# Substitutions in an antibody Fv directed at protease inhibitor SIL-V1/SIL-V4

The target is protease inhibitor SIL-V1/SIL-V4 from *Streptomyces netropsis*.

Target sequence: SLFAPSALVLTVGEGESAADSGVQRAVTLTCTPKASGTHPAARAACDQLRAVDGDFKALVTTKSDRVCTKEYRPIVITAEGVWDGHRVSYEHKFANPCMASDGKGVVFEF

Starting Fv, with VH and VL each numbered sequentially: VH: EVQLVQSGAEVKKPGASVKVSCKASGYTFTLSFIHWVRQAPGQGLEWIGYILPLIDFPTYRRKFQGRVTMTADTSTSTVYMELSSLRSEDTAVYYCARSLLTSLGIDYWGQGTLVTVSS VL: DVQVTQSPSSLSASVGDRVTITCRSSQSLEYSKGKNGLSWYLHKPGKAPQLLIYEASNRASGVPDRFSGSGSGTDFTLTISSLQPEDFATYYCQQDVKDPWTFGQGTKVEIK

All structures and binding changes described here are computational predictions, with no laboratory measurement behind them.

## CDR-L1, CDR-H3 and the target's strands

The first mutant carries VL Y31F in CDR-L1, where the tyrosine lies against target R87, V88 and S89. Computed binding goes up, and the mutant becomes the current lead. The phenylalanine retains target R87 and S89, while VL E55 gains contact with R87. The ring apparently suffices here without its hydroxyl.

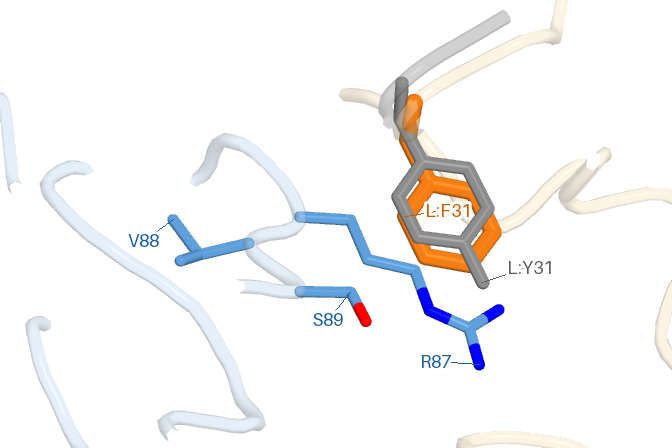
VL Y31F beside target R87, V88 and S89, with the old side chain gray, the new one orange and target residues blue. Only one of the repeated predictions is pictured each time, with dashes for its possible hydrogen bonds; some don't hold up in repeat predictions, and the text doesn't count them.

VH L101Y replaces a CDR-H3 leucine that rests on target strand residues A7 and V9. The calculation disfavors it. Although the tyrosine also reaches target L8, neighboring VH T102 loses target V9, suggesting that the larger ring displaces the loop.

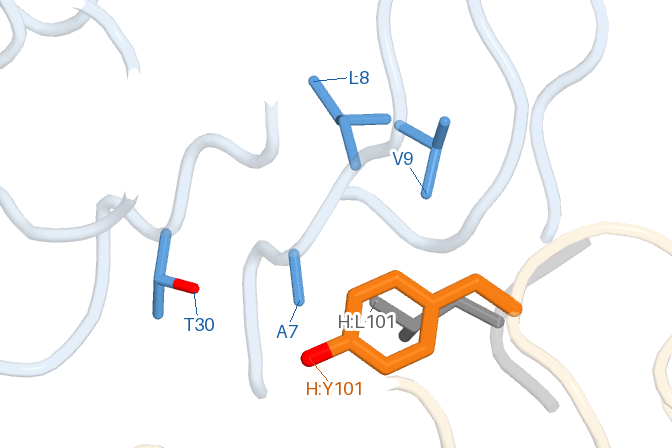
VH L101Y with target A7, L8, V9 and T30.

The next mutant combines VH T102L, VH L104T and, in CDR-L2, VL E55D. In the current lead, VH T102 touches target V9 and E80, VH L104 leans on target R87, and VL E55 forms a salt bridge with that arginine. Computed binding goes down sharply. No reliable pose emerges, so disruption around target R87 is only a possible cause, and no single substitution can be blamed.

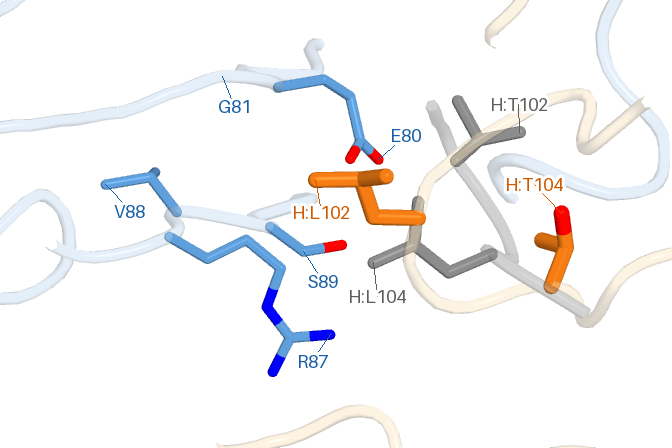
VH T102L and L104T near target E80, R87 and S89, with the old binder laid onto the new pose.

## CDR-H1 and CDR-H2

VH L31T alters a CDR-H1 leucine that only grazes target T28. Computed binding is essentially unchanged, and the leucine stays. The threonine makes equally marginal contact, consistent with a peripheral position.

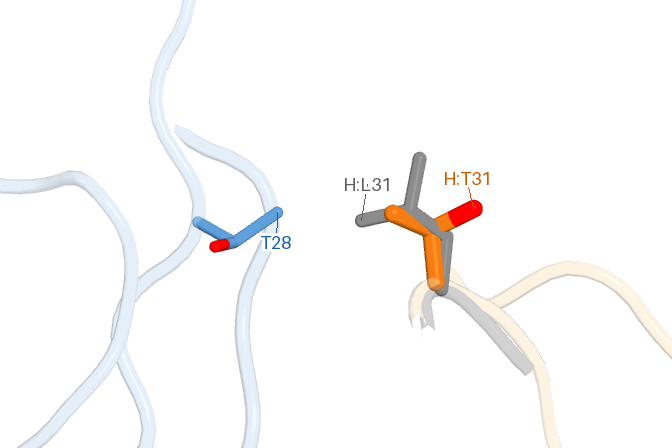
VH L31T beside target T28.

VH L31Y puts a larger residue in place of the same loosely engaged leucine. It is computed to be neutral and is not retained. The tyrosine settles against target T28 and hydrogen-bonds to T30, but lost contacts elsewhere, including that of VH F57 with target S1, may offset these gains.

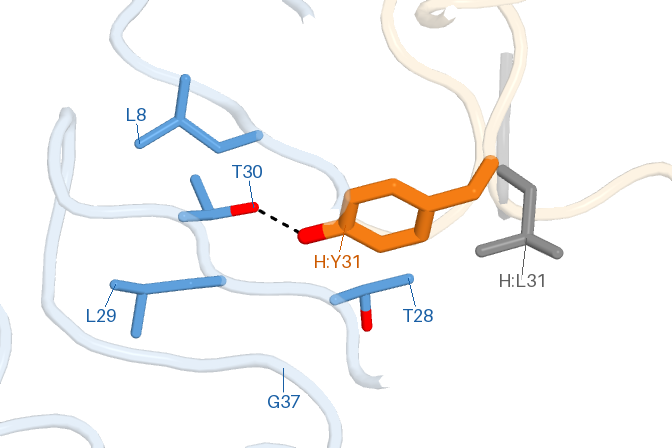
VH L31Y with target L8, T28 and T30.

In CDR-H2, VH F57Y adds a hydroxyl to a ring nestled among target S1, F3, P5, T32 and P33. The substitution is expected to enhance affinity and joins the current lead. The tyrosine keeps all these contacts and adds hydrogen bonds to target S1 and the F3 backbone, probably anchoring the target's N-terminal loop at no cost in packing.

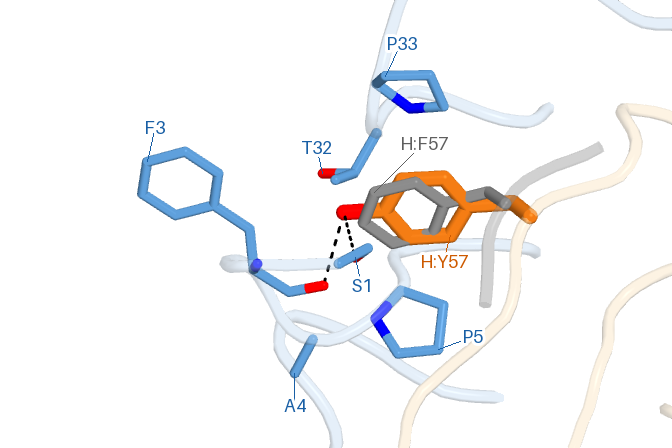
VH F57Y among target S1, F3, P5, T32 and P33.

Nearby, VH I55S removes an isoleucine that contacts target T30 and P33. The calculation shows no real preference, so the isoleucine remains. The serine hydrogen-bonds to the target T32 backbone while VH L52 and L54 take up contact with target T30, which looks like an even exchange.

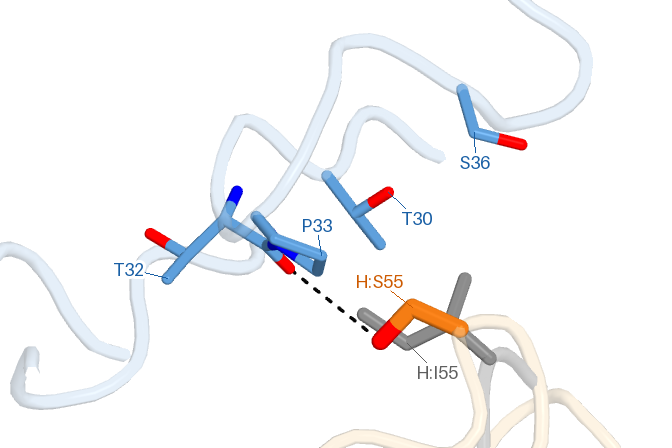
VH I55S with target T30, T32, P33 and S36.

## CDR-H3 and the surroundings of target R87

VH L101F returns to the leucine lying along target A7, L8 and V9. This mutant is computed to be strongly unfavorable. The phenylalanine loses target A7, VH F33 separates from target P5 and V82, and VH Y57 loses its hydrogen bond to target S1. As with tyrosine, a rigid ring seems too bulky for this site.

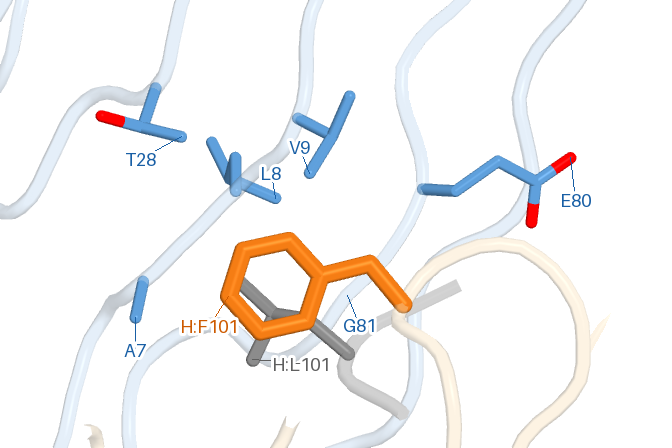
VH L101F with target A7, L8, V9 and G81.

VH T28N in CDR-H1, VH G105E in CDR-H3 and VL W101Y in CDR-L3 arrive together, each replacing a residue without persistent target contact. The calculation favors the combination, which becomes the current lead. VH E105 forms a salt bridge with target R87, VL Y101 hydrogen-bonds to the target G85 backbone, and VH N28 remains unengaged. The new bonds may outweigh the lost hydrogen bond of VH S103 to target R87 and the lost salt bridge of VL K35 with target E80, although this mutant cannot separate their contributions.

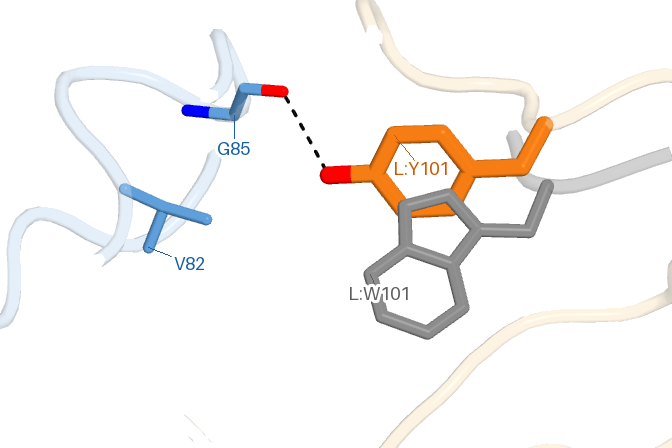
VL W101Y beside target V82 and G85.

Another mutant combines VH T102I, VH E105D and, in CDR-L3, VL D96S. The threonine sits against target V9 and E80, and both acidic residues form salt bridges with target R87. Together the substitutions are expected to reduce affinity. VH I102 and D105 preserve their predecessors' contacts, whereas VL S96 holds target R87 through hydrogen bonds alone. Weaker charge pairing is a plausible but unisolated cause.

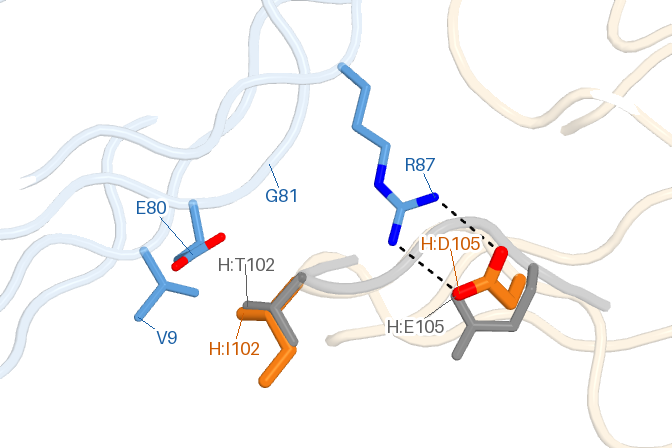
VH T102I and E105D with target V9, E80 and R87.

VH L104E introduces a charge where leucine contacts target V82 and R87. It is heavily disfavored by the calculation. The Fv adopts a different pose, with the glutamate paired to target R43. The original site probably needs a nonpolar side chain, despite the nearby arginine.

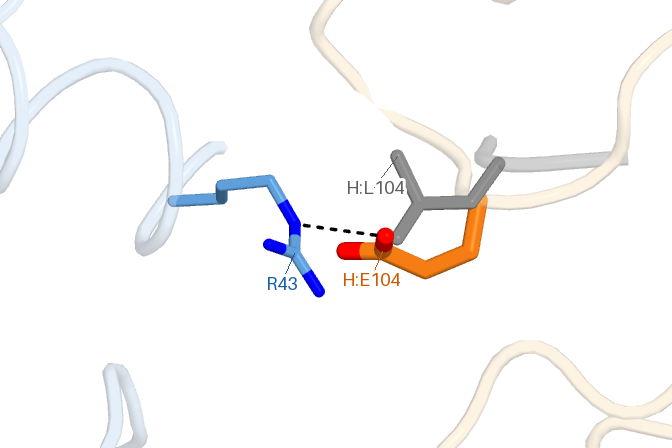
VH L104E and target R43, with the old binder laid onto the new pose.

## Polar contacts from the target's N-terminus to S89

VH Y57F, VL S32N and VL D96S make up the next mutant. The original residues respectively hydrogen-bond to target S1 and F3, hydrogen-bond to the target S89 backbone, and pair with target R87. Computed binding goes down steeply, and the Fv cannot be placed with confidence. Disturbing several polar anchors at once may be responsible.

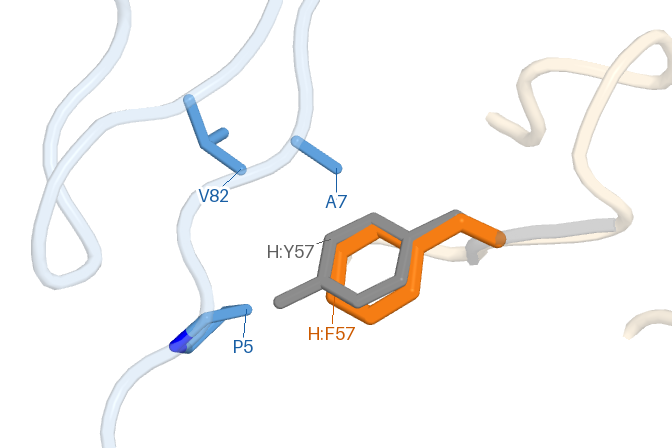
VH Y57F with target P5, A7 and V82, with the old binder laid onto the new pose.

VH S103N changes a CDR-H3 serine that now only brushes target R87. Predicted affinity holds steady, and the serine is kept. The asparagine is similarly detached, so this side chain probably contributes little.

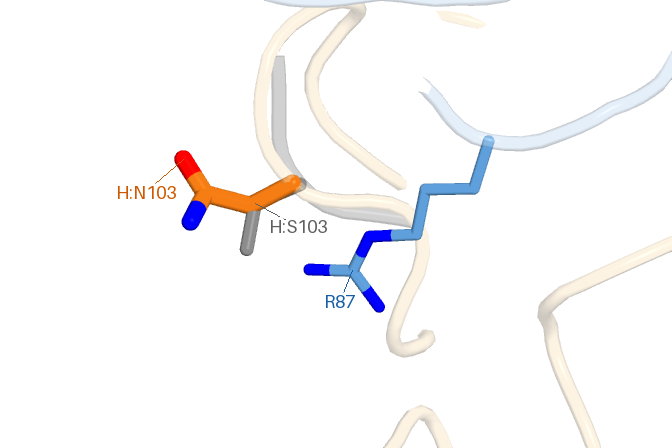
VH S103N beside target R87.

In CDR-L1, VL K35H replaces a lysine that hydrogen-bonds to target S89. The substitution is computed to be unfavorable. The histidine makes no lasting target contact, and VL S32 loses its hydrogen bond to the target S89 backbone. The shorter side chain likely lacks the necessary reach.

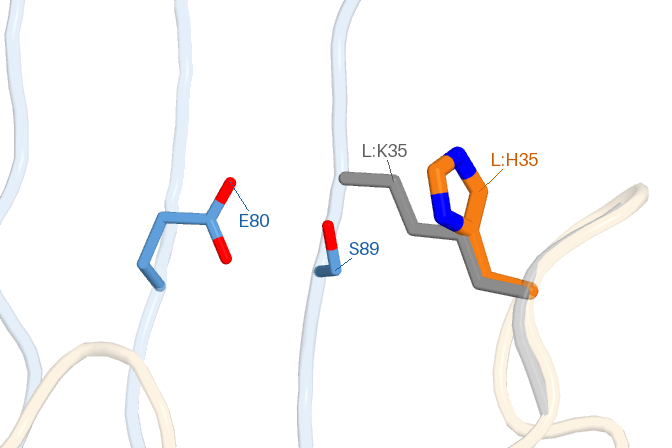
VL K35H with target E80 and S89.

VL Y101W restores tryptophan where tyrosine hydrogen-bonds to the target G85 backbone. Computed binding stays about level, and the current lead keeps its tyrosine. The hydrogen bond disappears without evident cost, suggesting that the earlier joint gain owes more to the VH substitutions, most plausibly G105E.

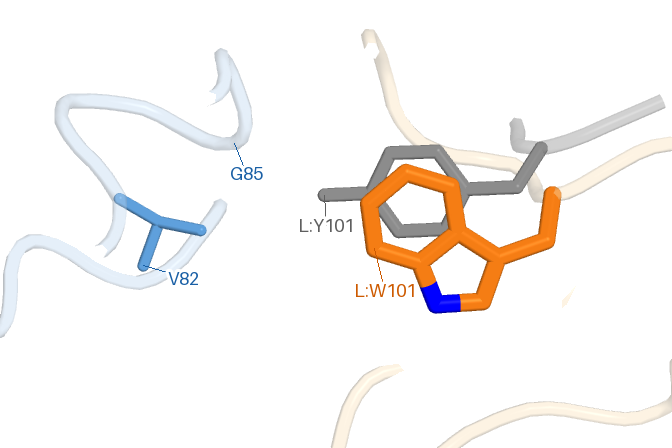
VL Y101W beside target V82 and G85.

## The interface as a whole

The best design carries VH T28N, F57Y and G105E with VL Y31F and W101Y, and its computed binding is far above that of the starting Fv.

Final sequence: VH: EVQLVQSGAEVKKPGASVKVSCKASGYNFTLSFIHWVRQAPGQGLEWIGYILPLIDYPTYRRKFQGRVTMTADTSTSTVYMELSSLRSEDTAVYYCARSLLTSLEIDYWGQGTLVTVSS VL: DVQVTQSPSSLSASVGDRVTITCRSSQSLEFSKGKNGLSWYLHKPGKAPQLLIYEASNRASGVPDRFSGSGSGTDFTLTISSLQPEDFATYYCQQDVKDPYTFGQGTKVEIK

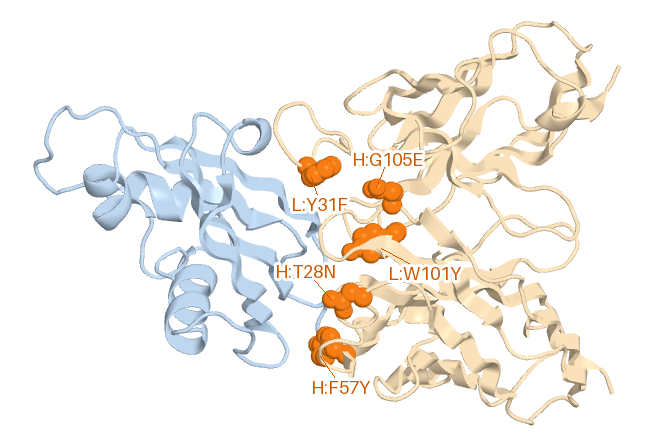
The final complex, with the target pale blue, the binder pale orange and side chains that differ from the start as orange spheres.

The predictions favor a binder that surrounds target R87 with acidic side chains, here VH E105, VL E55 and VL D96, alongside nonpolar VH L104 and VL F31. They prefer tyrosine at VH 57 to both pack against and hydrogen-bond to the target's N-terminal loop, leucine at VH 101 beside target A7, and lysine at VL 35 to reach target S89. In the confidently modelled final interface, aromatic VH F33 and Y50 also cover target P5, while VL V97 and D99 pair backbone to backbone with target R87 and G85.

VH 31, 55 and 103 and VL 101 tolerate the alternatives tried, and an extra hydrogen bond is no guarantee of a computed gain. The calculation argues against aromatic rings at VH 101, glutamate at VH 104 and histidine at VL 35. Shortening or removing the acidic side chains around target R87 also looks unfavorable, although that evidence comes only from combined substitutions.